Client: My target is a nucleoside deoxyribosyltransferase from Stormageddonvirus: MRIYIAGPVSGHADYNRPAFEEAARVVREHGHAPVVPIDLEPVVPGQEKSWNYYMRLALRALLDTEAVLVLPGWMNSRGATIERSLALELDMPVYHSLTELVDCMTAWRREFTG

My starting minibinder is: SINPEVFEIIMDIIYEIAYEDGGEEGRELLEDLLDAFERVLDGENVSEDNKEFIREIIKAIKSAIREIDERMAQ

In silico complex, binder last:
């Protein structure tokens, strides 16, 4: 399953990479494929594209995923809030914490392996 | 129901592709988006309200592609 990781980027050191990478690590450990928006195209300082340009890349990637995980602080991020709202409009599952995601993945695994 | 902020942002992206990228490259980007949204619309678990949202986006993408084709034909 491909899982889009939505979270705040602007105003964070290193584009909040540690939070994205921790979520991605947990997703991979459970046998799924993380989609990390800050890895879609490298941002060159002083050559940043428009918000709409990065949102376009995110939109295209999100349409290829089956679920969304929102990171802490998502409510204060315009991009993450839009991505979450879009997922809801597309009837995609949205998980609001790594714990919730893991619990759902673990429960699903028990049902099929019991 | 359609979330107006999300819808407006998607419309801005479609418009930007059609008028700033334009040409064959813009057309290819819009066709790719169209295919993706059409796949979502064809999903079995999409509510009727969410289908309305997706249909409006698809309609807008088709209009944008038509505008590119009209400009390229001149």
């Amino acid at each position: 399953m491909r899982i889009y990781i939505a979270g705040p980027v602007s105003g964070h050191a290193d584009y909040n990479r540690p939070a994205f990478e921790e979520a991605a690590r947990v997703v991979r450990e459970h046998g799924h494929a993380p989609v990390v928006p800050i890895d879609l195209e490298p941002v060159v300082p002083g050559q940043e594209k428009s918000w709409n340009y990065y949102m376009r890349l995110a939109l295209r990637a999100l349409l290829d995923t089956e679920a969304v995980l929102v990171l802490p602080g998502w409510m204060n991020s315009r991009g993450a809030t839009i991505e979450r709202s879009l997922a809801l409009e597309l009837d995609m599952p949205v998980y609001h914490s790594l714990t919730e995601l893991v619990d759902c993945m673990t429960a699903w695994r028990r049902e099929f392996t019991g | 129901s359609i979330n107006p902020e999300v819808f407006e942002i998607i419309m801005d992206i479609i418009y930007e592709i059609a008028y700033e990228d334009g040409g064959e490259e813009g057309r290819e980007l819009l066709e790719d988006l169209l295919d993706a949204f059409e796949r979502v619309l064809d999903g079995e678990n999409v509510s009727e309200d969410n289908k309305e949202f997706i249909r409006e986006i698809i309609k807008a993408i088709k209009s944008a592609i038509r505008e590119i084709d009209e400009r390229m034909a001149q």

How does it sit?

Consultant: Binder helix 1 lays Val6, Ile9 and Ile13 along the target's Trp51, Met55, Ile82 and Leu86. Helix 2 puts Leu33, Ala36, Phe37 and Val40 against the target's Leu59, Leu63 and Leu90, and helix 3 adds Asn50, Phe53 and Ile54 around target residues 86 to 91. Salt bridges reach the target's Arg56, Arg60 and Asp64. Every structure and binding change here is computed, not measured.

Client: With that as the running best, would proline in place of Asp12, alanine in place of Leu33 and leucine in place of Asn50 improve it?

Consultant: No, a large predicted setback, with no reliable pose. Proline may disrupt helix 1, alanine shortens the reach toward target Leu59, and leucine cannot make Asn50's side-chain hydrogen bonds.

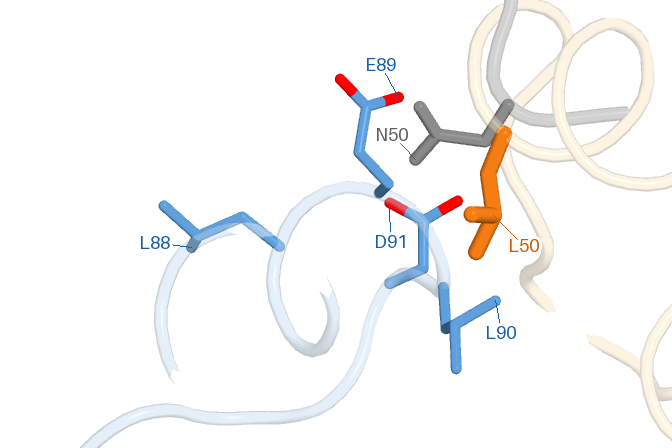
Leucine in place of Asn50, overlaid on the earlier pose near target Glu89 and Asp91, with old side chains gray, new ones orange and target residues blue. Dashes in these pictures mark polar contacts in a single prediction; the text follows the consensus of the predictions, so the two can differ.

Client: Does a variant with glutamine in place of Glu16, histidine in place of Ala36 and methionine in place of Phe37 retain less affinity?

Consultant: Yes, far less is predicted, and its placement is uncertain. Glu16 touches target Asn52, while Ala36 and Phe37 meet target Leu63, where a bulky, polar histidine may fit poorly.

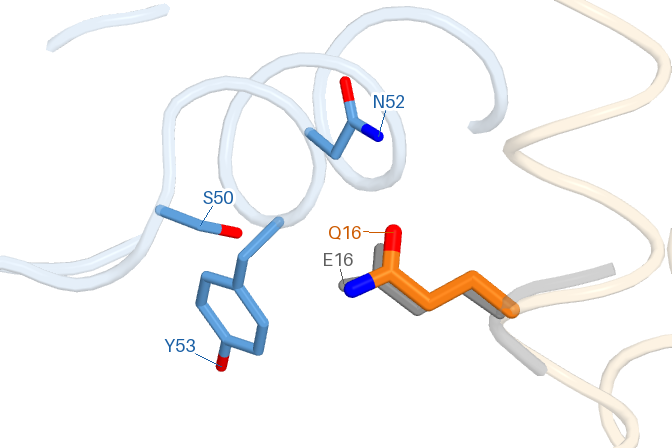
Glutamine in place of Glu16, overlaid on the earlier pose near target Asn52.

Client: Are glycine in place of Ser1, phenylalanine in place of Leu33 and isoleucine in place of Arg39 tolerated?

Consultant: Yes, with predicted affinity about unchanged. Position 33 trades target Leu59 for Arg60 and Leu63, and position 1 stays marginal. Losing Arg39 removes both attraction to target Asp64 and repulsion from Arg60, which may cancel.

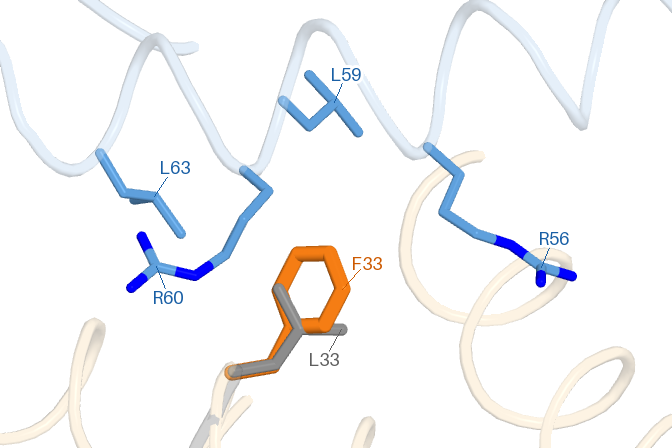
Phenylalanine in place of Leu33, near target Leu59, Arg60 and Leu63.

Client: Should I expect leucine in place of Val6 and phenylalanine in place of Leu33 to change binding?

Consultant: Expect it to stay intact. Leu6 additionally reaches target Glu89, and Phe33 adds target Arg60 and Leu63, but binder Asn3 and Phe53 lose packing, perhaps offsetting that.

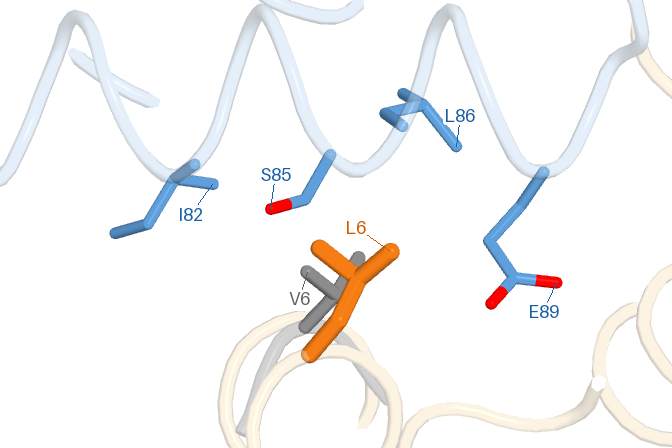
Leucine in place of Val6, near target Ser85, Leu86 and Glu89.

Client: Say we put arginine in place of Glu5, aspartate in place of Glu16 and aspartate in place of Asn50. Gain, loss or neither?

Consultant: A large predicted loss, without a trustworthy pose. The originals touch target Ile82, Asn52 and Asp91, respectively. Asp50 would bring negative charge beside the target's Glu89 and Asp91, one plausible cause.

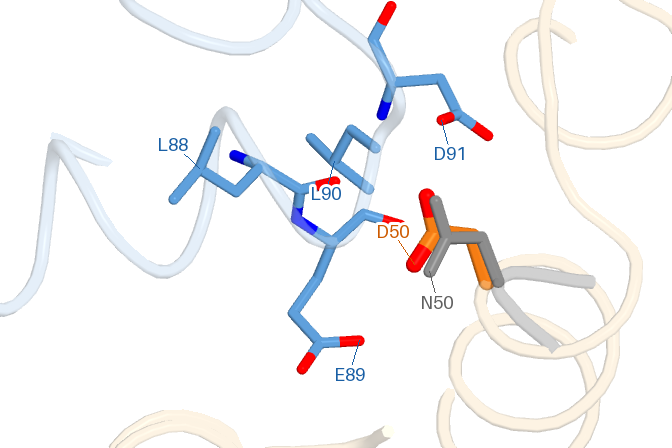
Aspartate in place of Asn50, overlaid on the earlier pose near target Glu89 and Asp91.

Client: Would aspartate in place of Glu5, tryptophan in place of Arg39 and asparagine in place of Ser47 improve our hit?

Consultant: No, a large predicted setback, leaving the pose unresolved. Tryptophan cannot keep the salt bridge to target Asp64, and loop residue Ser47 normally makes a backbone hydrogen bond with target Asp91. No single cause stands out.

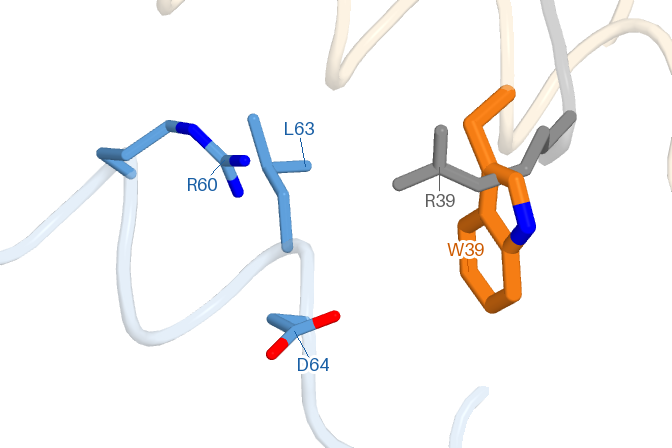
Tryptophan in place of Arg39, near target Arg60 and Asp64.

Client: Does a variant with tyrosine in place of Ile2 and glutamate in place of Leu29 retain less affinity?

Consultant: No, it is predicted to hold more, and becomes the running best. Leu29, on helix 2, only grazes target Arg56, whereas glutamate forms salt bridges with Arg56 and Arg60. Position 2 stays peripheral, so charge pairing is the likelier explanation, though not isolated.

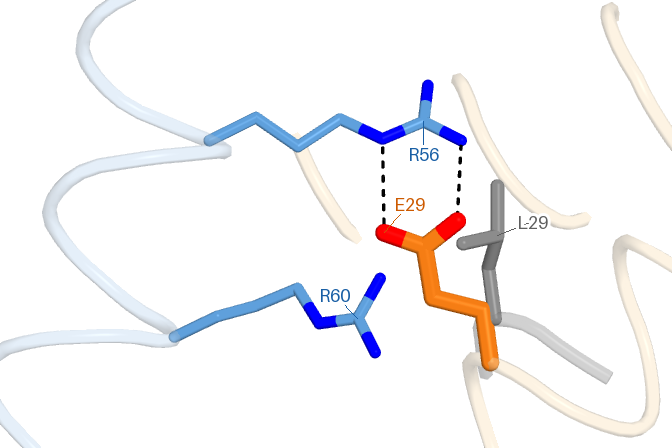
Glutamate in place of Leu29, near target Arg56 and Arg60.

Client: Are isoleucine in place of Leu33, glycine in place of Ala36 and alanine in place of Asn50 tolerated?

Consultant: Yes, and predicted affinity even improves, so these carry forward too. Ile33 keeps target Leu59 and adds Arg60, while Gly36 nearly lets go of target Leu63. Ala50 gives up hydrogen bonds but rests against target Leu90 and Asp91, and binder Phe37 now reaches target Leu59. Smaller side chains may let the helices settle better.

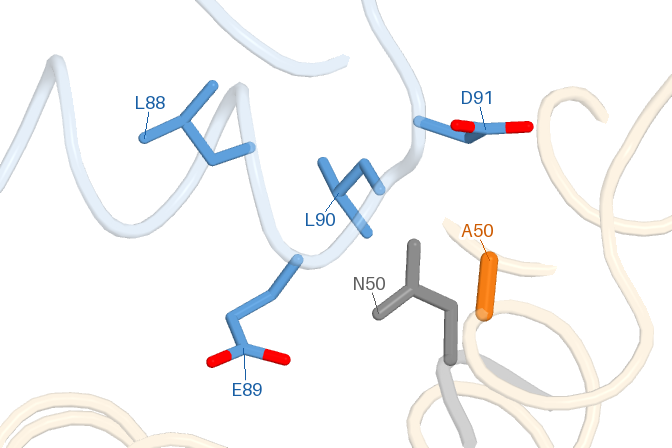
Alanine in place of Asn50, near target Leu90 and Asp91.

Client: Should leucine in place of Ile9, asparagine in place of Glu16 and methionine in place of Phe53 leave binding intact?

Consultant: Expect a change for the worse. Position 9 leaves target Trp51 and Ile82 for Leu86, Asn16 loses the salt bridge that Glu16 now makes with target Arg56, and Met53 loses target Leu86 and Leu90. Both packing and charge pairing appear weakened.

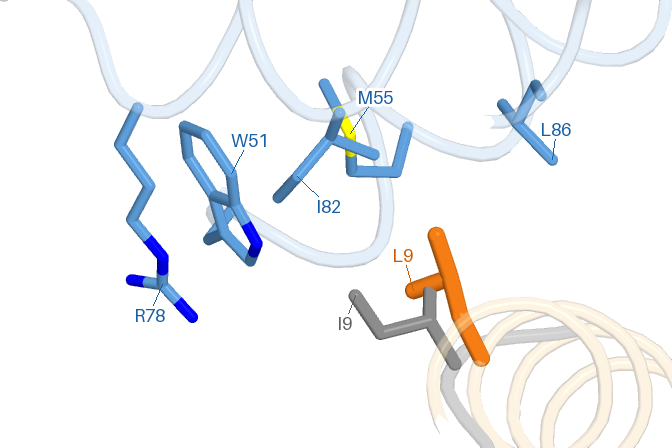
Leucine in place of Ile9, near target Trp51, Ile82 and Leu86.

Client: Say we engineer tyrosine in place of Phe37 and serine in place of Arg39. Gain or loss?

Consultant: A predicted loss. Ser39 drops the bridge to target Asp64, and Tyr37, Ile13 and Ile33 of the binder all lose target Leu59. A hydroxyl may be unwelcome among the target's leucines.

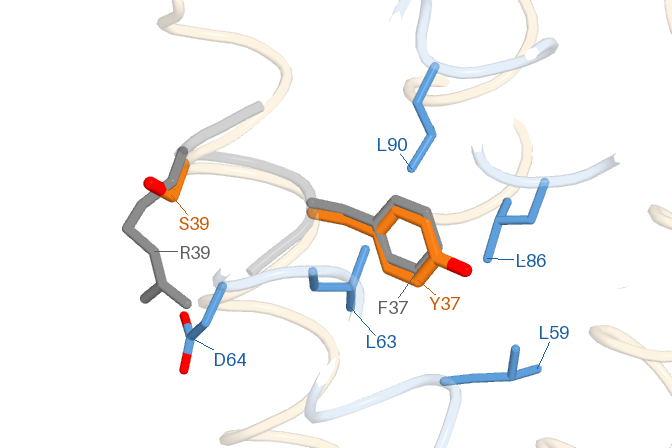
Tyrosine in place of Phe37 and serine in place of Arg39, near target Leu59, Leu63 and Asp64.

Client: Would glutamate in place of Asp32 and arginine in place of Asp49 improve on the running best?

Consultant: No, the predicted change is lateral. Either acid at 32 pairs with target Arg60, glutamate adding some packing, and neither residue at 49 engages the target consistently.

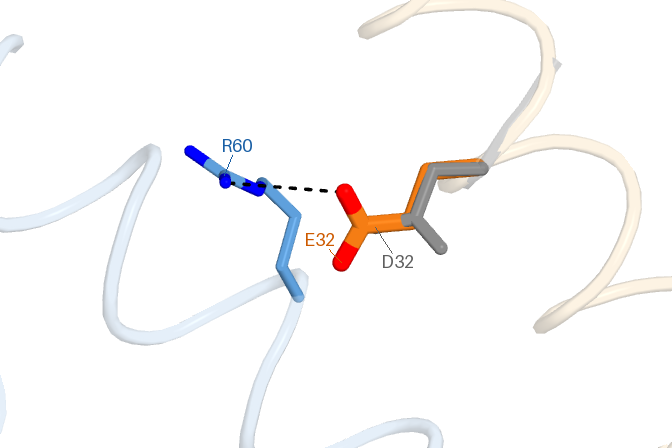
Glutamate in place of Asp32, near target Arg60.

Client: Does a variant with valine in place of Ile9, isoleucine in place of Phe37 and aspartate in place of Val40 retain less affinity?

Consultant: Yes, less is predicted. Val9 keeps target Trp51 and Ile82, but Ile37 and Asp40 only skim target Leu63 and Leu90. That patch probably needs fuller nonpolar cover.

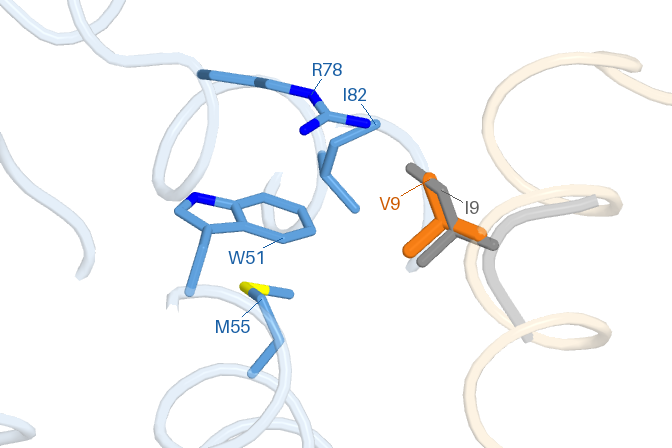
Valine in place of Ile9, near target Trp51 and Ile82.

Client: Are arginine in place of Glu29, tyrosine in place of Val40 and leucine in place of Phe53 tolerated?

Consultant: No, predicted affinity falls sharply, and no dependable pose emerges. Arg29 would face the target's Arg56 and Arg60 with like charge, and the other substitutions may disturb packing around target Leu90.

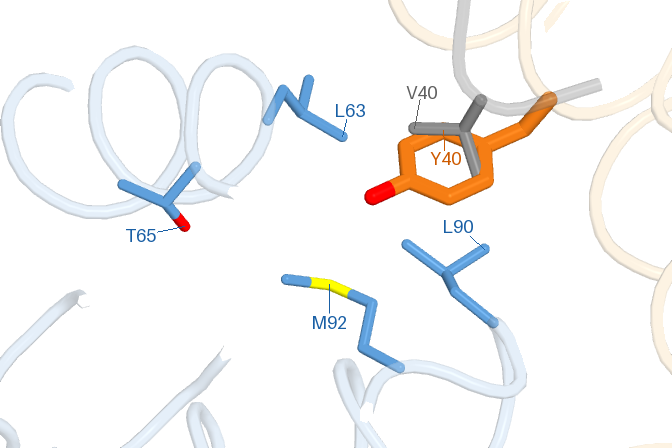
Tyrosine in place of Val40, near target Leu63 and Leu90.

Client: Should leucine in place of Pro4 and arginine in place of Asp49 change binding?

Consultant: It is expected to stay intact. Position 4 stays off the interface. Arg49 gains a salt bridge with target Glu89 this time, without evident benefit.

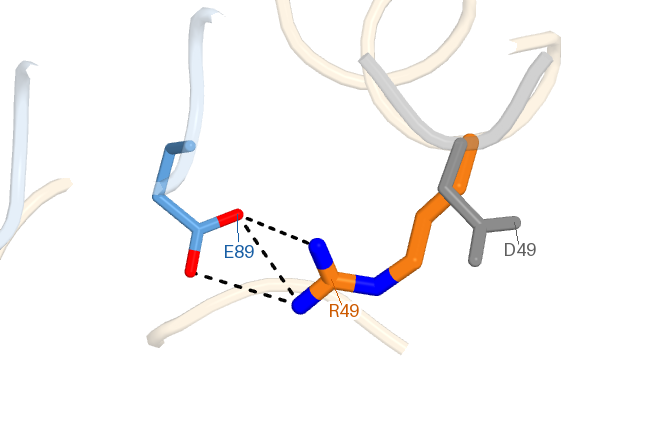
Arginine in place of Asp49, near target Glu89.

Client: Say we put arginine in place of Ser47 and tryptophan in place of Ile54. Gain or loss?

Consultant: A large predicted loss. Arg47 adds a salt bridge with target Asp91, and Trp54 still meets target Leu90, but binder Phe37, Ala50 and Phe53 each lose a leucine partner. Tryptophan's bulk may pry the surfaces apart.

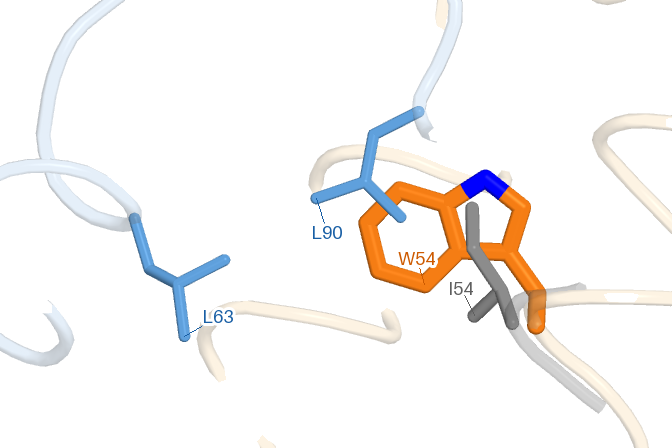
Tryptophan in place of Ile54, near target Leu63 and Leu90.

Client: Would valine in place of Glu5 and leucine in place of Ile54 improve our hit?

Consultant: No, the prediction is about level. Val5 lets go of target Ile82, apparently a dispensable contact, while Leu54, similar in size to isoleucine, keeps target Leu90.

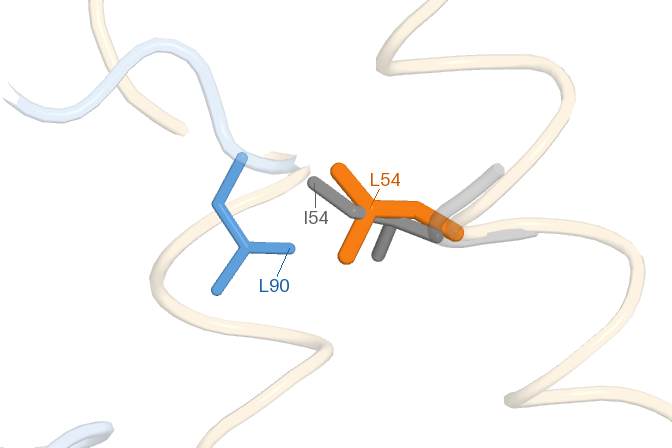
Leucine in place of Ile54, near target Leu90.

Client: Does a variant with leucine in place of Gly36 and asparagine in place of Phe53 retain less affinity?

Consultant: Yes, far less is predicted. Leu36 gains packing against target Leu63, but small, polar Asn53 abandons target Leu86, Glu89 and Leu90, probably a costly vacancy. Binder Asn3 and Glu16 also lose their bonds to target Glu89 and Arg56.

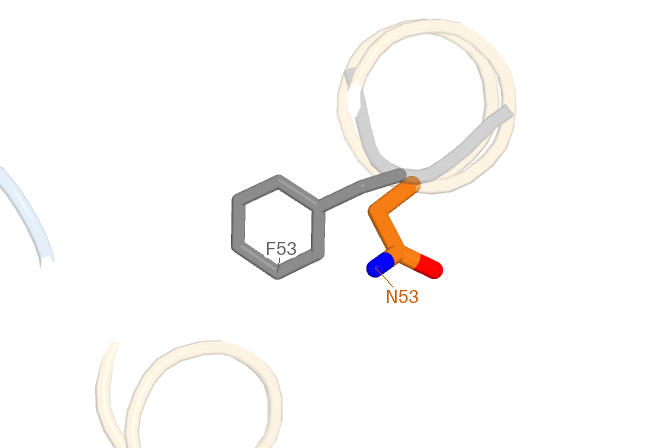
Asparagine in place of Phe53, with the old binder overlaid on the new pose.

Client: Which design is best overall?

Consultant: The one carrying Tyr2, Glu29, Ile33, Gly36 and Ala50. It is predicted to bind far better than the start, with a confidently modelled interface.

Its sequence is: SYNPEVFEIIMDIIYEIAYEDGGEEGREELEDILDGFERVLDGENVSEDAKEFIREIIKAIKSAIREIDERMAQ

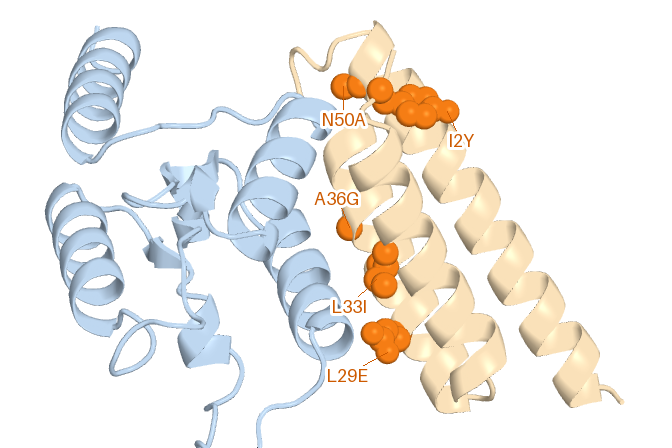
The final complex, with the target pale blue, the binder pale orange and substituted side chains as orange spheres.

Client: What does this target want from a binder?

Consultant: The predictions favor nonpolar cover for the target's Leu59, Leu63, Leu86 and Leu90: phenylalanine at binder positions 37 and 53, medium aliphatic side chains at 6, 13, 33, 40 and 54, and small residues at 36 and 50. Binder Ile9 covers target Trp51 and Ile82. Acids at binder positions 16, 21, 29 and 32 suit the target's Arg56 and Arg60, while the binder's backbone at 3 and 47 bonds to target Glu89 and Asp91.

Substitutions come in groups, so individual blame is inferred, but the predictions argue against proline within helix 1, like charges facing each other, polar groups on the leucine patch, and very bulky side chains at binder positions 40 and 54.